# Fitting a minibinder to a plant MULE domain

How can a small protein cover a patch of greasy side chains while also satisfying the backbone groups of a strand and the charges nearby? That is the problem posed by this site on the MULE domain of Protein FAR1-RELATED SEQUENCE 11 from Arabidopsis thaliana. However believable they seem, the structures and binding effects here are computed, not measured.

The target sequence: AVVFDTTHRLSAVEMPLGIWVGVNNYGVPCFFGCVLLRDENLRSWSWALQAFTGFMNGKAPQTILTDHNMCLKEAIAGEMPATKHALCIWMVVGKFP

The 63-residue starting binder: GPPYEIAEDKSEKNPNVNVTVKPGKNISKKKAYKMMEDVAMSLLAGKQSKKDFEKIVEKYLNQ

Computed backbone of the complex, before any changes:
Amino acid sequence: AVVFDTTHRLSAVEMPLGIWVGVNNYGVPCFFGCVLLRDENLRSWSWALQAFTGFMNGKAPQTILTDHNMCLKEAIAGEMPATKHALCIWMVVGKFP
Amino acid sequence: GPPYEIAEDKSEKNPNVNVTVKPGKNISKKKAYKMMEDVAMSLLAGKQSKKDFEKIVEKYLNQ
Repeated sequence: AVVFDTTHRLSAVEMPLGIWVGVNNYGVPCFFGCVLLRDENLRSWSWALQAFTGFMNGKAPQTILTDHNMCLKEAIAGEMPATKHALCIWMVVGKFP
Repeated sequence: GPPYEIAEDKSEKNPNVNVTVKPGKNISKKKAYKMMEDVAMSLLAGKQSKKDFEKIVEKYLNQ
């Protein structure tokens, strides 16, 4: 499973910040990367997903966990149609390292 | 090669910027946030080349 934590905004610039976290075979979180977006529009979310998939050699995750965001949900459905999309309540409370 | 990759979407004045790291390199969420604050400030100052962003990323990954 992969967590895409999009609960952060850089306060001075109001730009969305997404953080990619995976879980290794031992259940330990691993940082994969982060993305700074110009806006919260569908095109920007889609670009973020494409950048991640490209880094993973075209491999979409089996499951992606995100906060509730309608444009992001739409982007995931379009860019990762075989990926299961679920909400992650832990991301809301900032429990990831 | 470097332990990271930077991708940019420069289709508009204010680009999207993605930073990924090679497996085994792990940084905290706090450090990732601070790194991307510096990236955003560099972008706003007009310093938005890949080299500009690489200097910032290397600063945080080499701490």

Each mutant is compared with the baseline, the best design so far, and every replacement is in the binder.

## 1. p.Val17Met and p.Val21Met

In the binder's second strand, Val17 and Val21 make backbone hydrogen bonds with target Leu36 and Phe32, respectively, and Val21 also rests against target Phe31 and Phe32. What happens if both become methionine?

Predicted affinity falls sharply. The methionines keep those contacts, so the cause is unclear, although backbone hydrogen bonds involving target Arg38 disappear elsewhere. Neither replacement can be blamed alone.

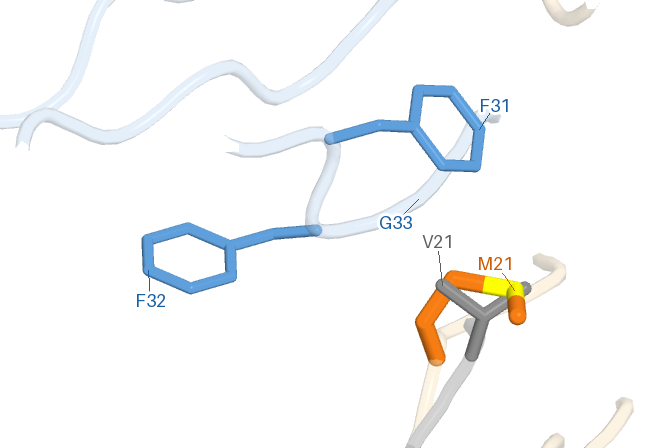
The p.Val21Met replacement, with the old side chain gray, the new one orange, and target Phe31, Phe32 and Gly33 blue. Dashes in these pictures mark polar contacts in a single prediction; the discussion ignores those that don't recur across predictions.

## 2. p.Val19Ile

Binder Val19, midway along that strand, pairs its backbone with target Cys34. Does isoleucine's extra carbon matter?

The replacement is predicted to be tolerated, without displacing the baseline. The pairing persists, probably because both side chains are beta-branched and suit a strand.

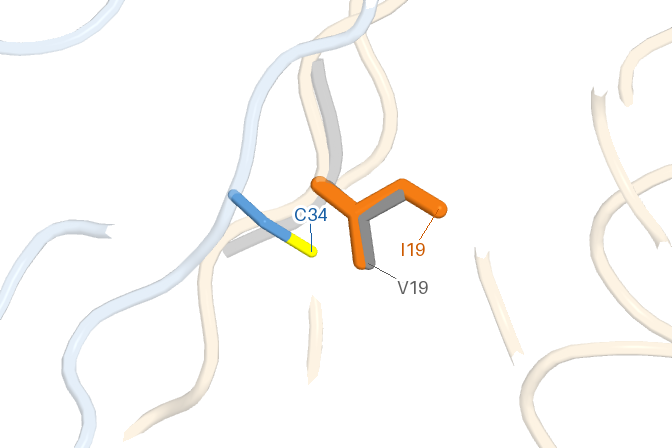
The p.Val19Ile replacement beside target Cys34.

## 3. p.Val19Glu and p.Val21Ile

Suppose the binder valines paired with target Cys34 and Phe32 become glutamate and isoleucine, respectively. How does the strand respond?

This mutant is predicted to bind far worse, and it has no reliable placement on the target. A charge near nonpolar surface may be costly, but the two replacements cannot be separated.

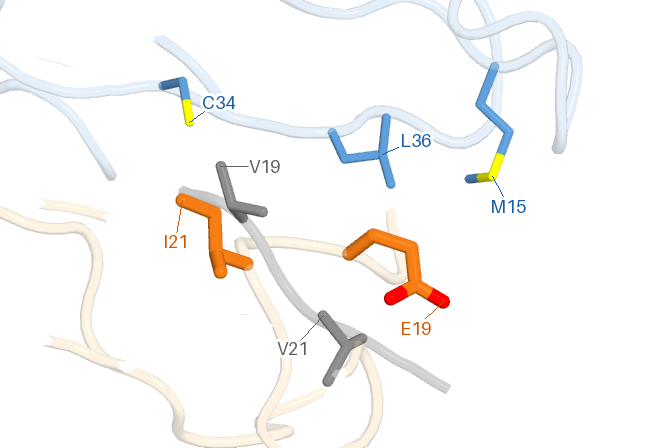
The p.Val19Glu and p.Val21Ile replacements near target Met15, Cys34 and Leu36, with the old binder overlaid on the new pose.

## 4. p.Thr20Ile

Thr20, also in the binder's second strand, touches Phe55 on a target helix. What comes of trading it for nonpolar isoleucine?

Predicted affinity hardly moves, and the baseline stays. The binder shifts, with Ile20 reaching target Val35, Trp47, Ala51 and Phe52 as well as Phe55. Contacts lost elsewhere may offset the broader packing.

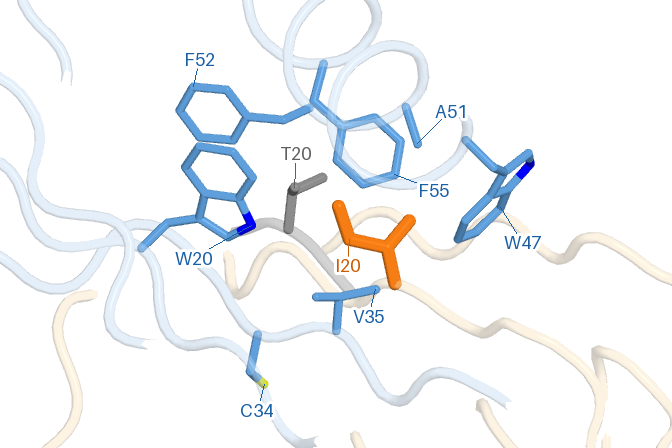
The p.Thr20Ile replacement among target Val35, Trp47, Phe52 and Phe55, with the old binder overlaid on the new pose.

## 5. p.Asp9Leu and p.Met36Leu

Asp9, in the binder's first strand, forms salt bridges with target Arg38 and Arg43 and touches Trp47. Met36, on the binder helix, meets target Leu17, Cys34 and Leu36. What if both become leucine?

The pair is computed to be strongly unfavorable. No trustworthy bound arrangement emerges, so lost charge pairing and altered helix packing are only candidate explanations.

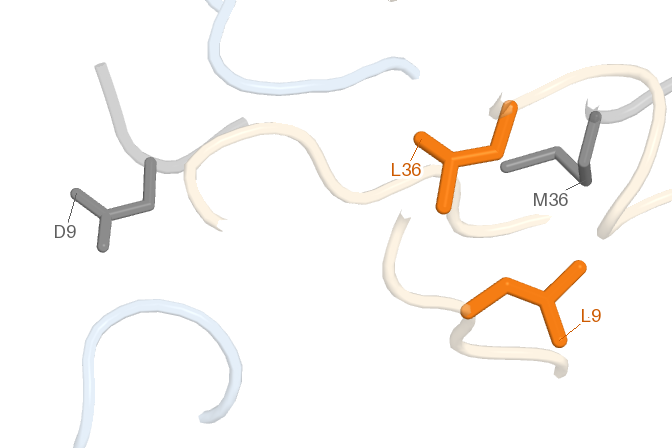
The p.Met36Leu and p.Asp9Leu replacements, with the old binder overlaid on the new pose and no target residue near enough to draw.

## 6. p.Asn16Glu and p.Met36Phe

Second-strand Asn16 lies against target Leu37, Arg38 and Trp47, hydrogen bonding to Ser44 and the Arg38 backbone. How does glutamate fare here, together with phenylalanine for binder Met36 over the target strands?

The combination is expected to reduce affinity. Glu16 gains a salt bridge to target Arg38 and Phe36 adds target Val35, but binder Asp9 loses its own bridge to Arg38. The acids may compete, or the ring may fit poorly.

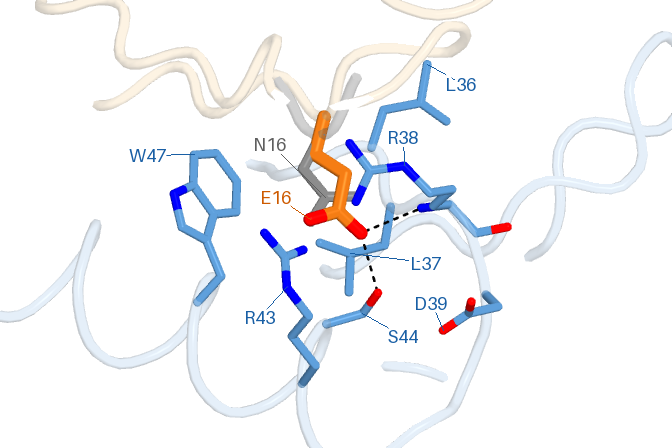
The p.Asn16Glu replacement with target Leu37, Arg38, Ser44 and Trp47.

## 7. p.Lys29Phe

Lys29, on the binder helix, forms a salt bridge with target Asp5 and touches target Ile19. How does an aromatic ring compare?

Predicted binding is about the same, so lysine stays. Phe29 gives up the bridge and nestles against target Ile19, Val21, Pro29 and Phe96, suggesting a roughly even trade of charge pairing for nonpolar contact.

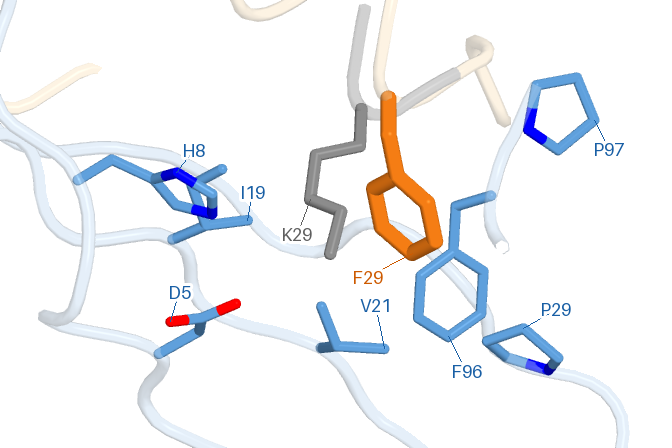
The p.Lys29Phe replacement near target Asp5, Ile19, Val21, Pro29 and Phe96.

## 8. p.Asn18Leu and p.Tyr33Leu

Second-strand Asn18 faces target Val35, Trp47 and Ala51. Tyr33, on the binder helix, touches target His8, Leu10 and Leu17 and hydrogen bonds to the Arg9 backbone. What does leucine do at both positions?

Predicted affinity rises slightly, and this mutant becomes the baseline. Leu18 keeps the same neighbors, while Leu33 meets target His8 and Ile19 without the hydrogen bond. Removing an amide from greasy surroundings may help, though neither replacement is tested alone.

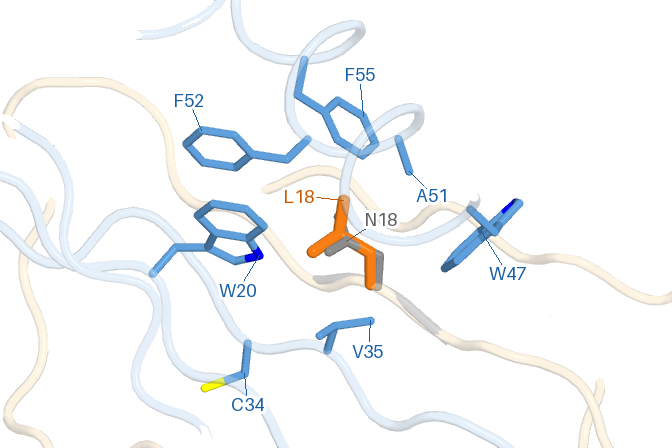
The p.Asn18Leu replacement facing target Val35, Trp47 and Ala51.

## 9. p.Asp9Leu

In this baseline, binder Asp9 touches target Trp47 and holds Arg38 through a salt bridge and a backbone hydrogen bond. What is the effect of leucine here by itself?

It is predicted to bind worse, with some doubt, and is not kept. Leu9 still touches Trp47 but loses both links to Arg38, which plausibly accounts for the difference.

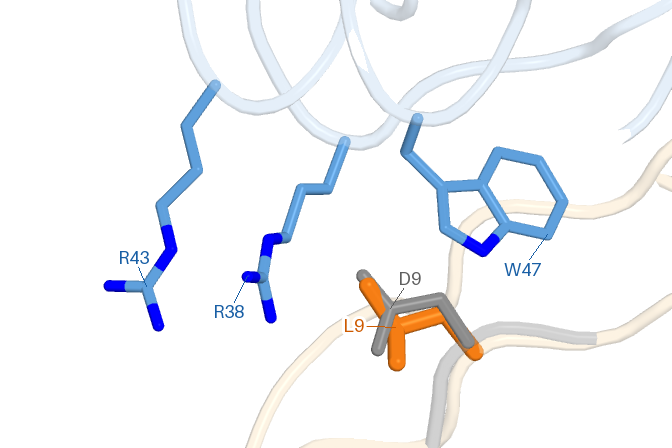
The p.Asp9Leu replacement beside target Arg38, Arg43 and Trp47.

## 10. p.Asp9Leu and p.Met36Leu

Binder Asp9 still engages target Arg38, and Met36 still covers target Leu17, Cys34 and Leu36. Does the double leucine replacement behave differently on the current baseline?

Again it is predicted to be severely damaging. Binder Leu9 retains only target Trp47, and binder Leu36 exchanges target Leu36 for Leu10. Binder Val21 also loses its backbone pairing with target Phe32. Comparison with mutant 9 suggests that losing the flexible methionine adds a cost, at least alongside Leu9.

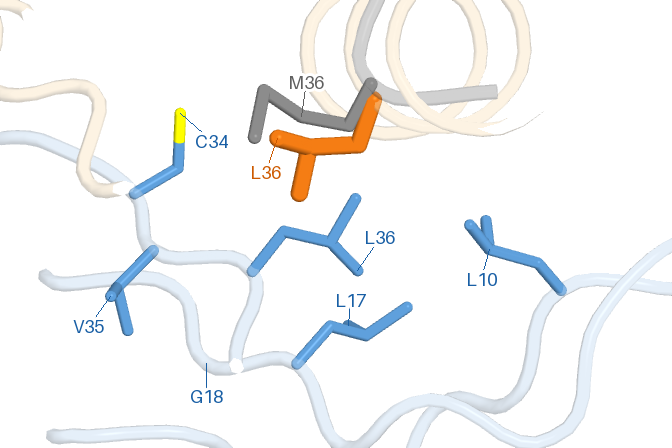
The p.Met36Leu replacement among target Leu10, Leu17, Cys34 and Leu36.

## 11. p.Ala7Lys

Ala7, in the binder's first strand, sits against target Trp47. What follows when a long, charged lysine takes its place?

The replacement is expected to enhance affinity and joins the baseline. Lys7 touches target Ala51 instead, while binder Glu37 gains a hydrogen bond to the backbone of target Ala12. Lysine's hydrocarbon stem may suit the target helix, but these modest changes leave the reason uncertain.

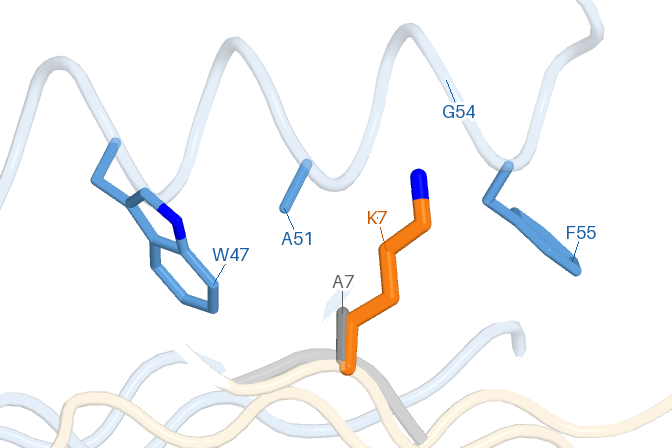
The p.Ala7Lys replacement near target Trp47, Ala51, Gly54 and Phe55.

## 12. p.Lys7Ala and p.Val19Ile

What if binder Lys7, now against target Ala51, returns to alanine while Val19, paired with target Cys34, becomes isoleucine?

The pair is computed to be roughly neutral, so the baseline keeps Lys7 and Val19. Ala7 only grazes target Trp47, and binder Ile19 preserves the pairing. Either isoleucine compensates here, or lysine's advantage is less robust than mutant 11 suggests.

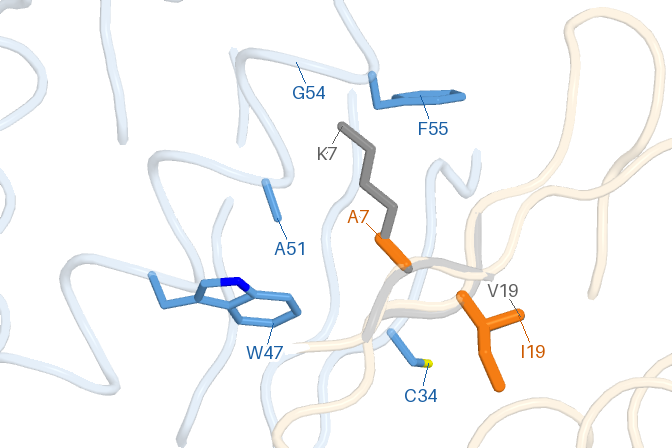
The p.Val19Ile and p.Lys7Ala replacements with target Cys34, Trp47 and Ala51.

## 13. p.Asn14Ile, p.Val21Leu and p.Leu43Ile

Binder loop residue Asn14 makes a backbone hydrogen bond with target Arg38. Val21 touches target Phe31 and pairs with Phe32, and Leu43 on the binder helix meets target Met15. How do isoleucine, leucine and isoleucine, respectively, perform?

Together they are predicted to be advantageous, and all three are carried forward. Ile14 keeps the hydrogen bond and adds packing against target Met15 and Arg38, while Leu21 and Ile43 retain their predecessors' contacts. The added nonpolar cover is a plausible reason, but the credit belongs to the set.

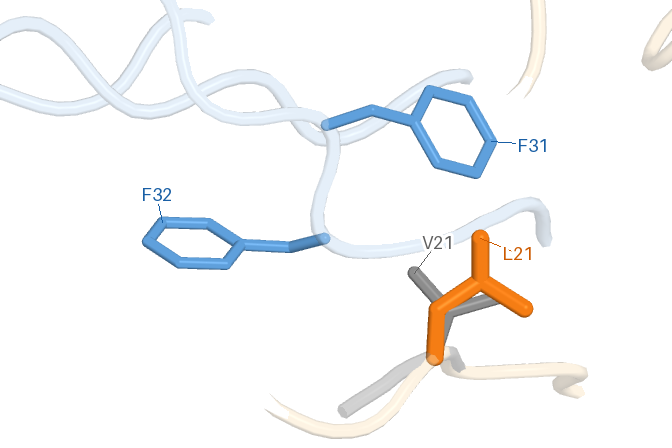
The p.Val21Leu replacement beside target Phe31 and Phe32.

## 14. p.Glu12Asp and p.Leu18Phe

Binder loop residue Glu12 leans on target Arg38 and forms a salt bridge with Arg43, while Leu18 faces target Val35, Trp47 and Ala51. What do a shorter acid and an aromatic ring bring?

Predicted affinity is essentially unchanged, and the baseline stands. Asp12 bridges both arginines, and Phe18 extends its reach to target residues including Trp20, Phe52 and Phe55. However, binder Asp9 and Ile14 lose polar links to Arg38, perhaps cancelling those gains.

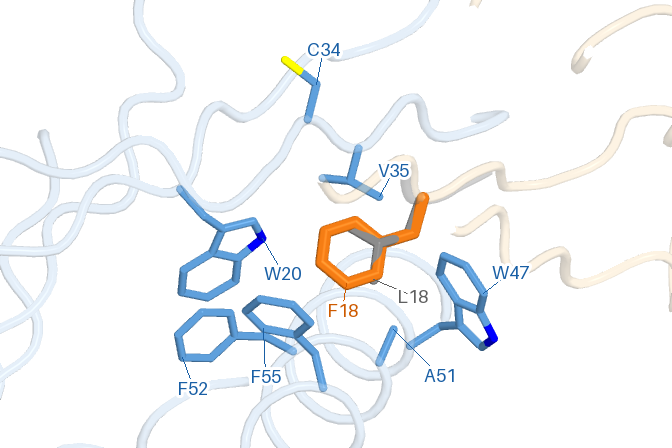
The p.Leu18Phe replacement among target Trp20, Val35, Trp47, Phe52 and Phe55.

## What this target asks of a binder

The best design overall is mutant 13, predicted to bind far better than the start, with a confidently modelled interface. It carries p.Ala7Lys, p.Asn14Ile, p.Asn18Leu, p.Val21Leu, p.Tyr33Leu and p.Leu43Ile.

Its sequence: GPPYEIKEDKSEKIPNVLVTLKPGKNISKKKALKMMEDVAMSILAGKQSKKDFEKIVEKYLNQ

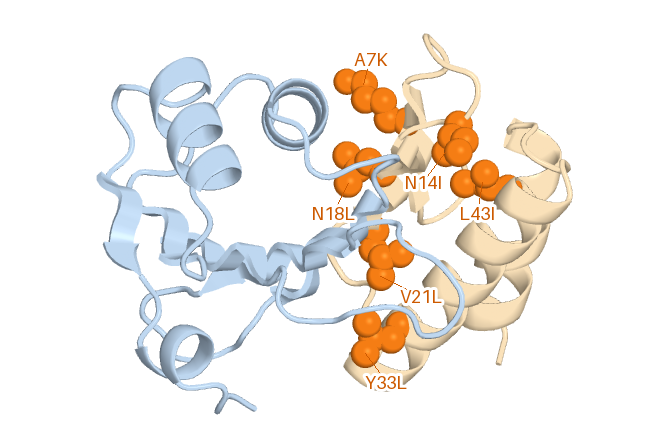
The whole final complex, with the target pale blue, the binder pale orange, and side chains that differ from the start as orange spheres.

The predictions favor a binder strand with aliphatic residues at 17, 19 and 21, whose backbones pair with target Leu36, Cys34 and Phe32. Between them, Leu18 covers target Val35, Trp47 and Ala51. Along the binder helix, they favor Met36 against target Leu17 and Cys34, accompanied by nonpolar side chains at 33, 40, 43 and 44. Around target Arg38 and Arg43, the preferred binder keeps acids at 9 and 12 and a neutral Asn16, with Ile14 reaching target Met15. Lysine at binder position 7 appears helpful but dispensable.

The predictions argue against leucine at binder position 9, especially with leucine at 36. They also disfavor, as pairs, Met17 with Met21, Glu19 with Ile21, and Glu16 with Phe36. Extra contact alone is not enough: the mutants carrying Phe18, Ile20 or Phe29 touch more target residues at those positions with no clear gain in predicted affinity.